Interviewer: What is the target?

Designer: YhcF, a GntR-family DNA-binding transcriptional regulator from Bacillota, or possibly one domain of it. The binder is a nanobody.

Interviewer: The target sequence is: MIFNDNLPIYIQIMNLIKKRIVIGELKEGDKLPSVRELSTELKVNPNTIQRSYQELEREELVFTQRGMGTFVVENKEIIKDLKKNMASNIVKSFITDMKSLGFNPLEIIELINDSVKEVK

The starting nanobody is: QVQLVESGGGLVQAGGSLRLSCAASGSIPSINRMGWYRQAPGKQRELVAAINSRGSTFYADSVKGRFTISRDNAKNTVYLQMNSLKPGDTAVYYCNLIQFSDDGRYEYWGQGTQVTVSS

Where do they meet?

Designer: Numbering each chain sequentially, the target's site spans helical Glu57 and Arg58, Glu60 in a loop, strand residues Phe63 to Gln65 and Phe71, and the stretch from Val73 to Ile78. All three nanobody CDR loops and some framework touch the target. Every structure and binding effect here is a computed estimate, untested by experiment. Each step alters the parent, the best design so far.

Interviewer: What does Asn52Arg + Phe58Gly do to affinity?

Designer: Predicted affinity decreases. In the parent's CDR2, Asn52 rests against target Glu60 and Phe63, and Phe58 against target Phe63 and Phe71. The variant has no reliable pose. Crowding by arginine or loss of the aromatic ring could be responsible, but the swaps can't be separated.

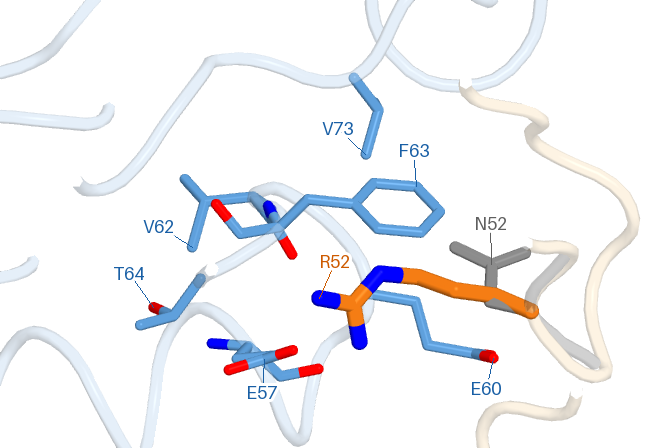
Asn52Arg overlaid on the parent's pose near target Glu60 and Phe63, with the old side chain gray, the new one orange and target residues blue. These views use one predicted model apiece and draw its polar contacts as dashes; the discussion ignores those that don't recur across predictions.

Interviewer: Is Phe100Gln worth pursuing?

Designer: No, it's predicted to bind far worse. Phe100 in CDR3 lies against target Glu57 and Arg58, and with glutamine no convincing pose emerges. The ring probably covers the hydrocarbon stems of those charged residues in a way a polar amide can't.

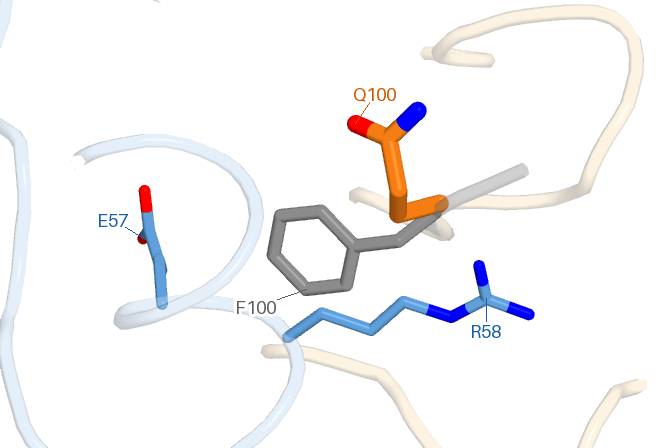
Phe100Gln overlaid on the parent's pose, beside target Glu57 and Arg58.

Interviewer: Judge Ala50Val: does binding drop?

Designer: No, predicted binding climbs. Both residues touch target Phe63 from CDR2, but valine's two extra carbons probably fill the space beside that ring better. Binder Ser53 also gains a hydrogen bond to target Glu60. Val50 goes forward.

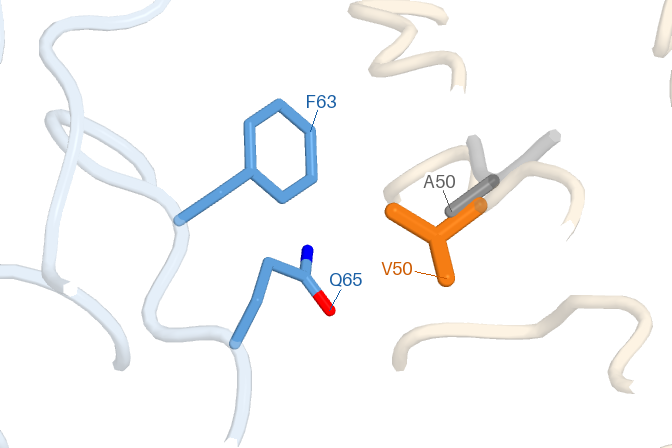
Ala50Val with target Phe63 and Gln65.

Interviewer: Does Ser56Gly push affinity up or down?

Designer: Up, in the prediction, so it joins the parent. Ser56 in CDR2 contacts target Phe63 and Val73 and hydrogen-bonds to Asn75, whereas glycine only grazes them. Its neighbors gain hydrogen bonds, though: Asn52 to the target's Glu60 backbone, Arg54 to its Glu59 backbone, and the Gly55 backbone to its Asn75. Binder Phe100 loses contact with target Arg58. I infer that removing the side chain lets the loop settle more snugly.

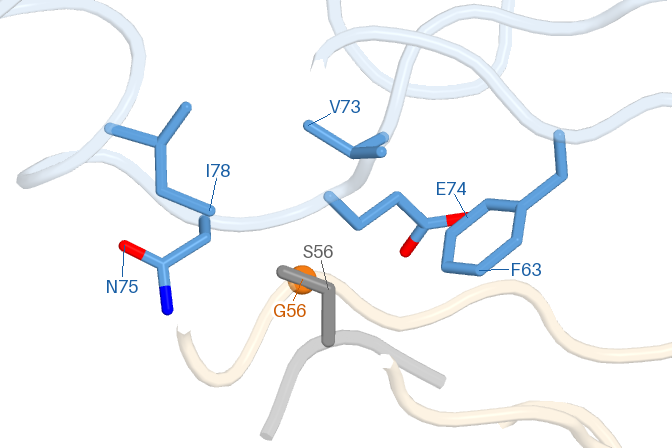
Ser56Gly among target Phe63, Val73, Glu74, Asn75 and Ile78.

Interviewer: What is the binding consequence of Ser101Asn?

Designer: None, as modeled. This CDR3 position hydrogen-bonds to target Arg58 through its backbone, which either residue can supply. Serine stays.

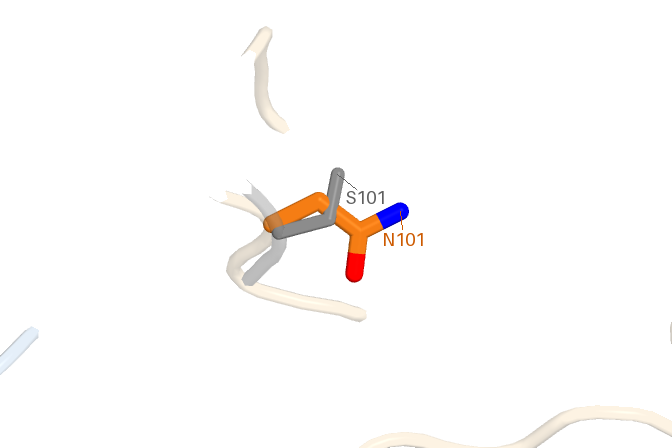
Ser101Asn, with no target residue close enough to be drawn.

Interviewer: Does Gly55Thr enhance affinity over the parent?

Designer: No, predicted affinity is comparable. Threonine keeps this CDR2 position's backbone hydrogen bond to target Asn75 and adds one from its side chain. That may merely replace a bond to water, so bringing little net gain. Glycine remains.

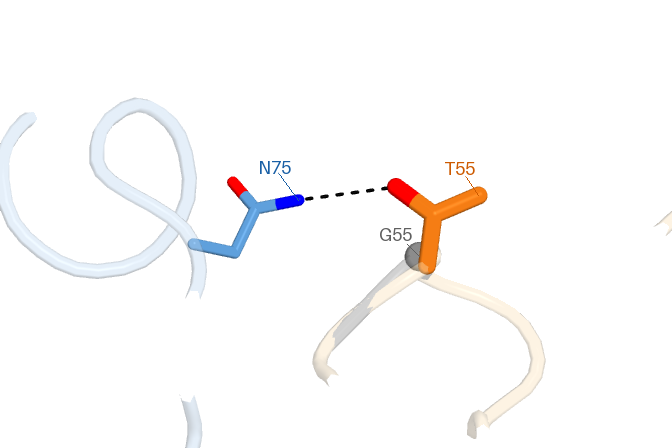
Gly55Thr beside target Asn75.

Interviewer: How would you evaluate Gly56Tyr?

Designer: Predicted affinity decreases sharply, and the variant can't be placed with confidence. Gly56 sits just within reach of target Phe63, Val73, Glu74, Asn75 and Ile78. A large ring presumably has no room there, which fits glycine outdoing even serine.

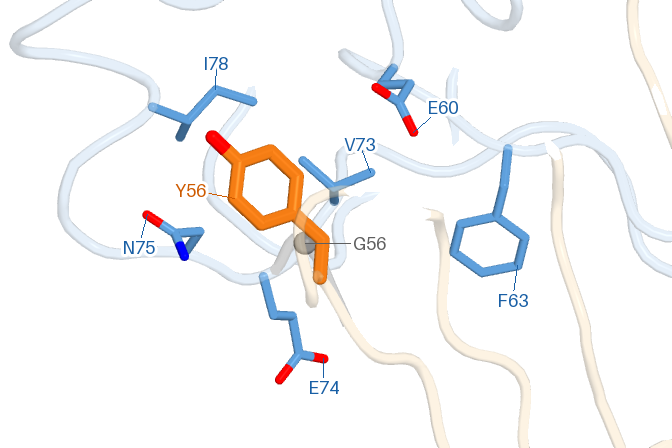
Gly56Tyr with target Phe63, Val73, Asn75 and nearby residues.

Interviewer: Is Arg33Ile worth pursuing for binding?

Designer: Yes, it's predicted to bind better, and it's kept. Arg33 in CDR1 forms a salt bridge with target Glu57, touches Phe63 and hydrogen-bonds to the Thr64 backbone. Isoleucine simply nestles against Glu57 and Phe63. In CDR3, Arg105 takes over the bond to Thr64 and Phe100 regains target Arg58. Binder Tyr37 loses its hold on target Gln65, and Phe58 its contact with target Met68. A compact hydrophobic group may suit Phe63's edge better than a charge that must shed water.

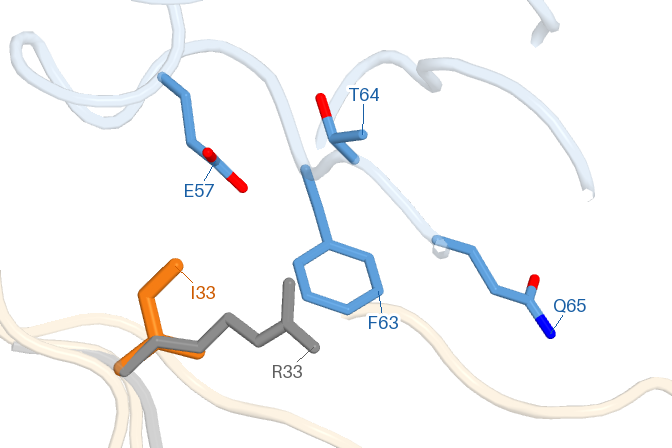
Arg33Ile with target Glu57, Phe63, Thr64 and Gln65.

Interviewer: Does binding drop with Thr57Gln?

Designer: No, it holds steady in the model. Glutamine loses threonine's side-chain hydrogen bond to the target's Glu74 backbone but keeps the backbone-to-backbone one, which seems to matter more at this CDR2 position. The parent keeps threonine.

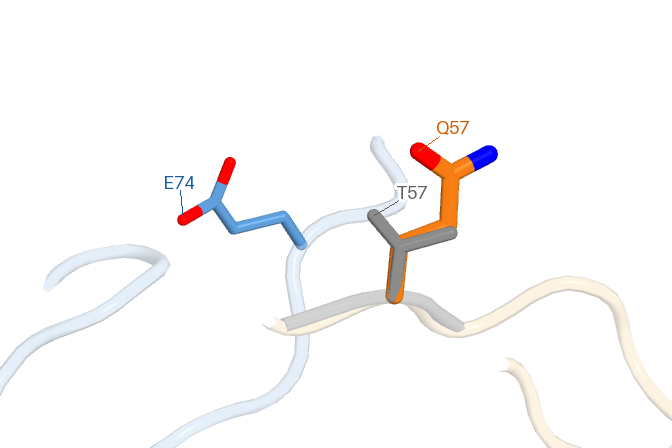
Thr57Gln beside target Glu74.

Interviewer: What's your opinion of Arg54Lys + Phe58Leu, up or down?

Designer: Predicted affinity goes up, and both swaps carry forward. Lys54 retains arginine's contacts with target Glu60 and Ile78; the hydrogen bond to the Glu59 backbone gives way to one from its own backbone to Glu60. Leu58 covers target Phe63 and Phe71 as phenylalanine does, so that contact apparently needn't be aromatic. Binder Tyr37 recovers its bond to target Gln65, and Asn52 its contact with Phe63. Neither swap can take the credit alone.

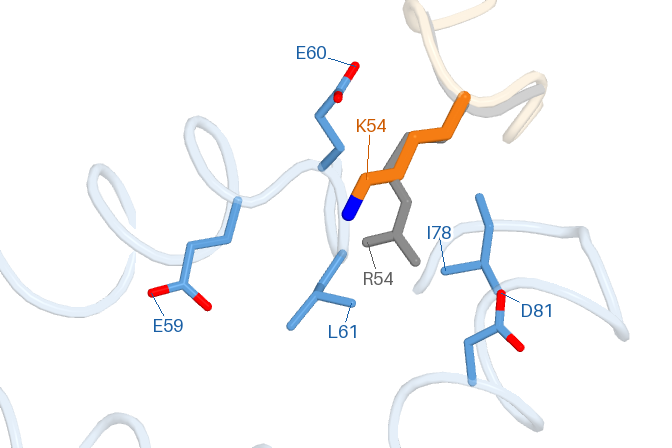
Arg54Lys with target Glu59, Glu60, Ile78 and nearby residues.

Interviewer: Give me a verdict on the effect of Ile33Tyr + Thr57Tyr.

Designer: Negligible, by prediction. Tyr33 keeps isoleucine's contacts, reaches target Glu60, and hydrogen-bonds to the Glu57 and Val62 backbones. Tyr57 keeps the backbone pairing with target Glu74 and leans on that residue, losing threonine's side-chain bond. Binder Leu58 and Ile98 gain contacts with target Val73 and Phe63 respectively, while the Tyr37 and Asn52 contacts just recovered disappear. Gains and losses may cancel, and the parent stands.

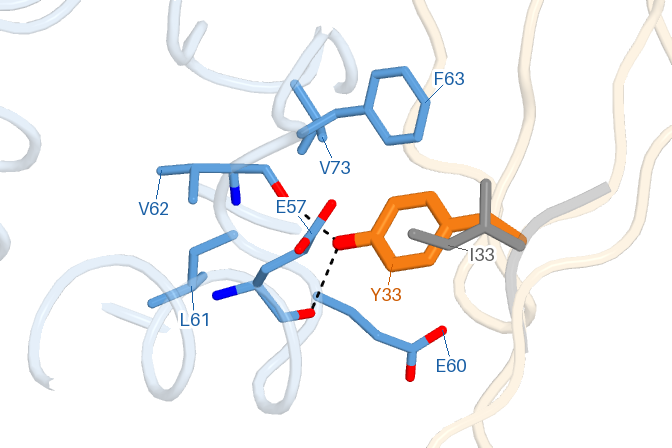
Ile33Tyr with target Glu57, Glu60, Val62, Phe63 and nearby residues.

Interviewer: Does Gly56Arg + Leu58Asn show enhanced affinity?

Designer: No, predicted affinity is greatly diminished, with no trustworthy pose. Arginine brings bulk where glycine skims the target, and asparagine puts a polar group where leucine covers target Phe63 and Phe71. Crowding would match the tyrosine result at 56, but either swap could contribute.

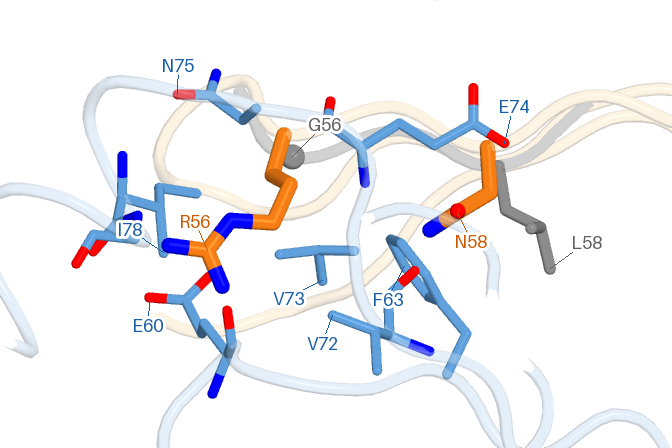
Gly56Arg and Leu58Asn overlaid on the parent's pose, near target Phe63, Val73, Asn75 and Ile78.

Interviewer: Evaluate the effect of Val50Lys.

Designer: Computed affinity decreases. Lysine still touches target Phe63 and adds hydrogen bonds to Gln65 and the Thr64 backbone. These probably don't repay the cost of burying a charge where valine fits, so valine stays.

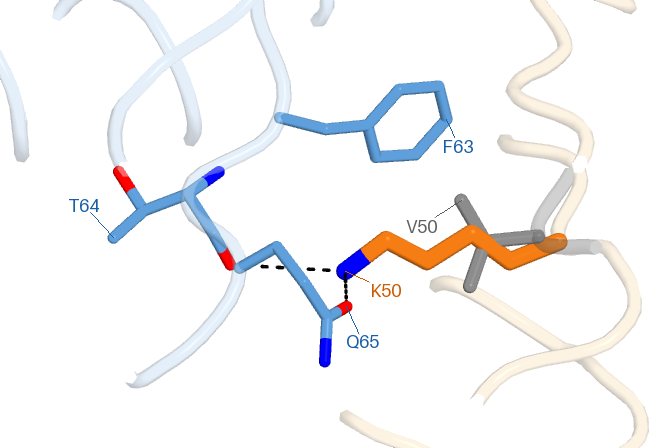
Val50Lys with target Phe63, Thr64 and Gln65.

Interviewer: Is Thr57Arg worth pursuing?

Designer: Not for binding, which is predicted to be unchanged. Like glutamine, arginine keeps only the backbone pairing with target Glu74. It forms no salt bridge despite the opposite charges, and isn't adopted.

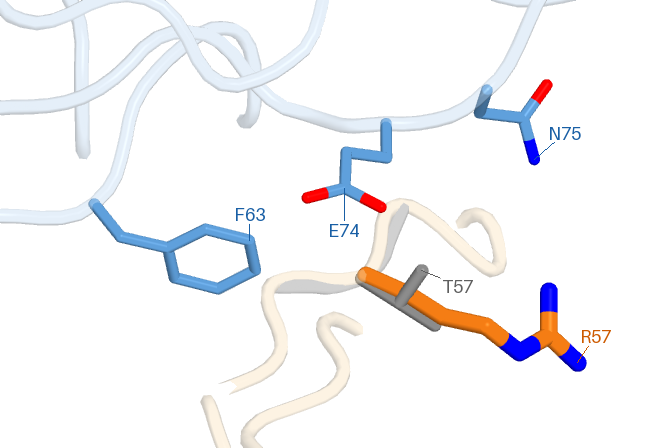
Thr57Arg with target Phe63, Glu74 and Asn75.

Interviewer: And Gly55Arg, does binding drop?

Designer: No, predicted binding holds steady. The backbone bond to target Asn75 persists and the long side chain adds no contact, perhaps because it faces solvent. The parent is unchanged.

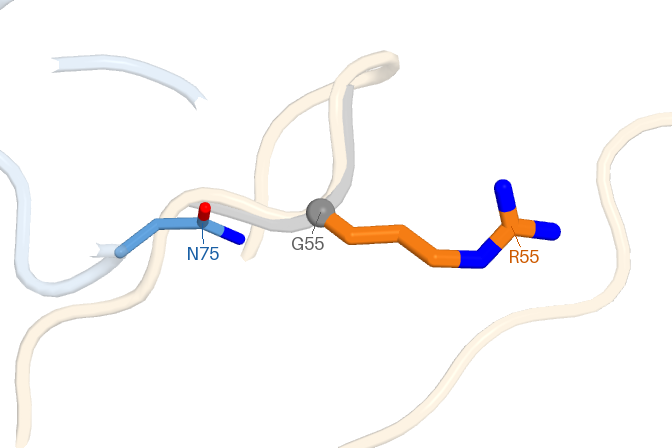
Gly55Arg beside target Asn75.

Interviewer: Does Tyr59His move affinity up or down?

Designer: Neither direction, the prediction suggests. Tyr59 in CDR2 only brushes target Glu74. Histidine hydrogen-bonds to it through both backbone and side chain, and binder Thr57 gains a bond to it too. The contacts don't explain why this brings no benefit, and tyrosine stays.

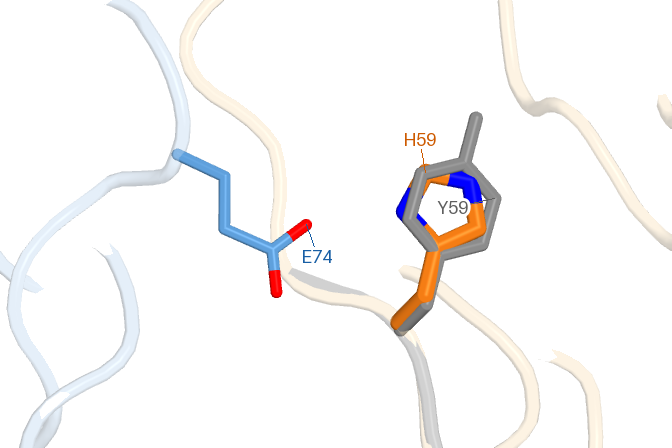
Tyr59His beside target Glu74.

Interviewer: Which design comes out best overall?

Designer: The one carrying Arg33Ile + Ala50Val + Arg54Lys + Ser56Gly + Phe58Leu. It's predicted to bind far better than the start, with a confidently modeled interface.

Its sequence is: QVQLVESGGGLVQAGGSLRLSCAASGSIPSINIMGWYRQAPGKQRELVAVINSKGGTLYADSVKGRFTISRDNAKNTVYLQMNSLKPGDTAVYYCNLIQFSDDGRYEYWGQGTQVTVSS

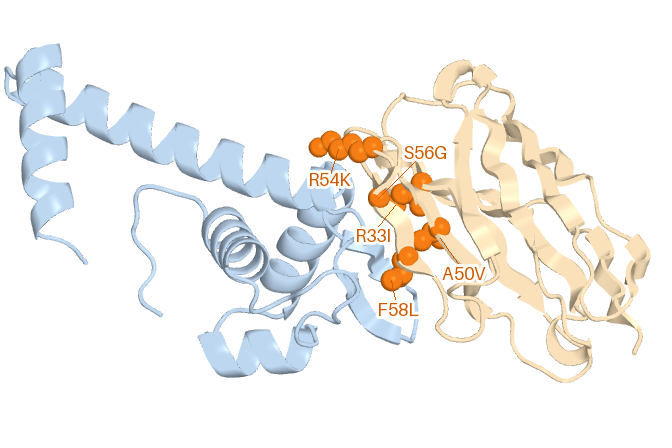
The whole final complex, with the target pale blue, the binder pale orange and side chains that differ from the start as orange spheres.

Interviewer: So what does this target want from a binder?

Designer: The predictions favor uncharged, hydrophobic side chains around target Phe63: isoleucine at binder position 33, valine at 50 and leucine at 58, though leucine's gain is shared with Lys54. They favor keeping Phe100 against target Glu57 and Arg58, and glycine at 56, where the loop appears to need room.

Polar contacts surround that core. Binder residues 52 to 54 hydrogen-bond to target Glu60, binder Tyr37 bonds to target Gln65, and binder Arg105 and Lys64 form salt bridges with target Glu57 and Glu74 respectively. Binder positions 55, 57 and 101 seem to work mainly through their backbones and, like 59, tolerate the replacements tried.

The predictions argue against bulk at 56, lysine at 50 and glutamine at 100. Glycine or asparagine at 58 also looks risky, though each appears only in a pair. Avoid choosing a swap just for an added hydrogen bond, since here that often leaves predicted binding no better.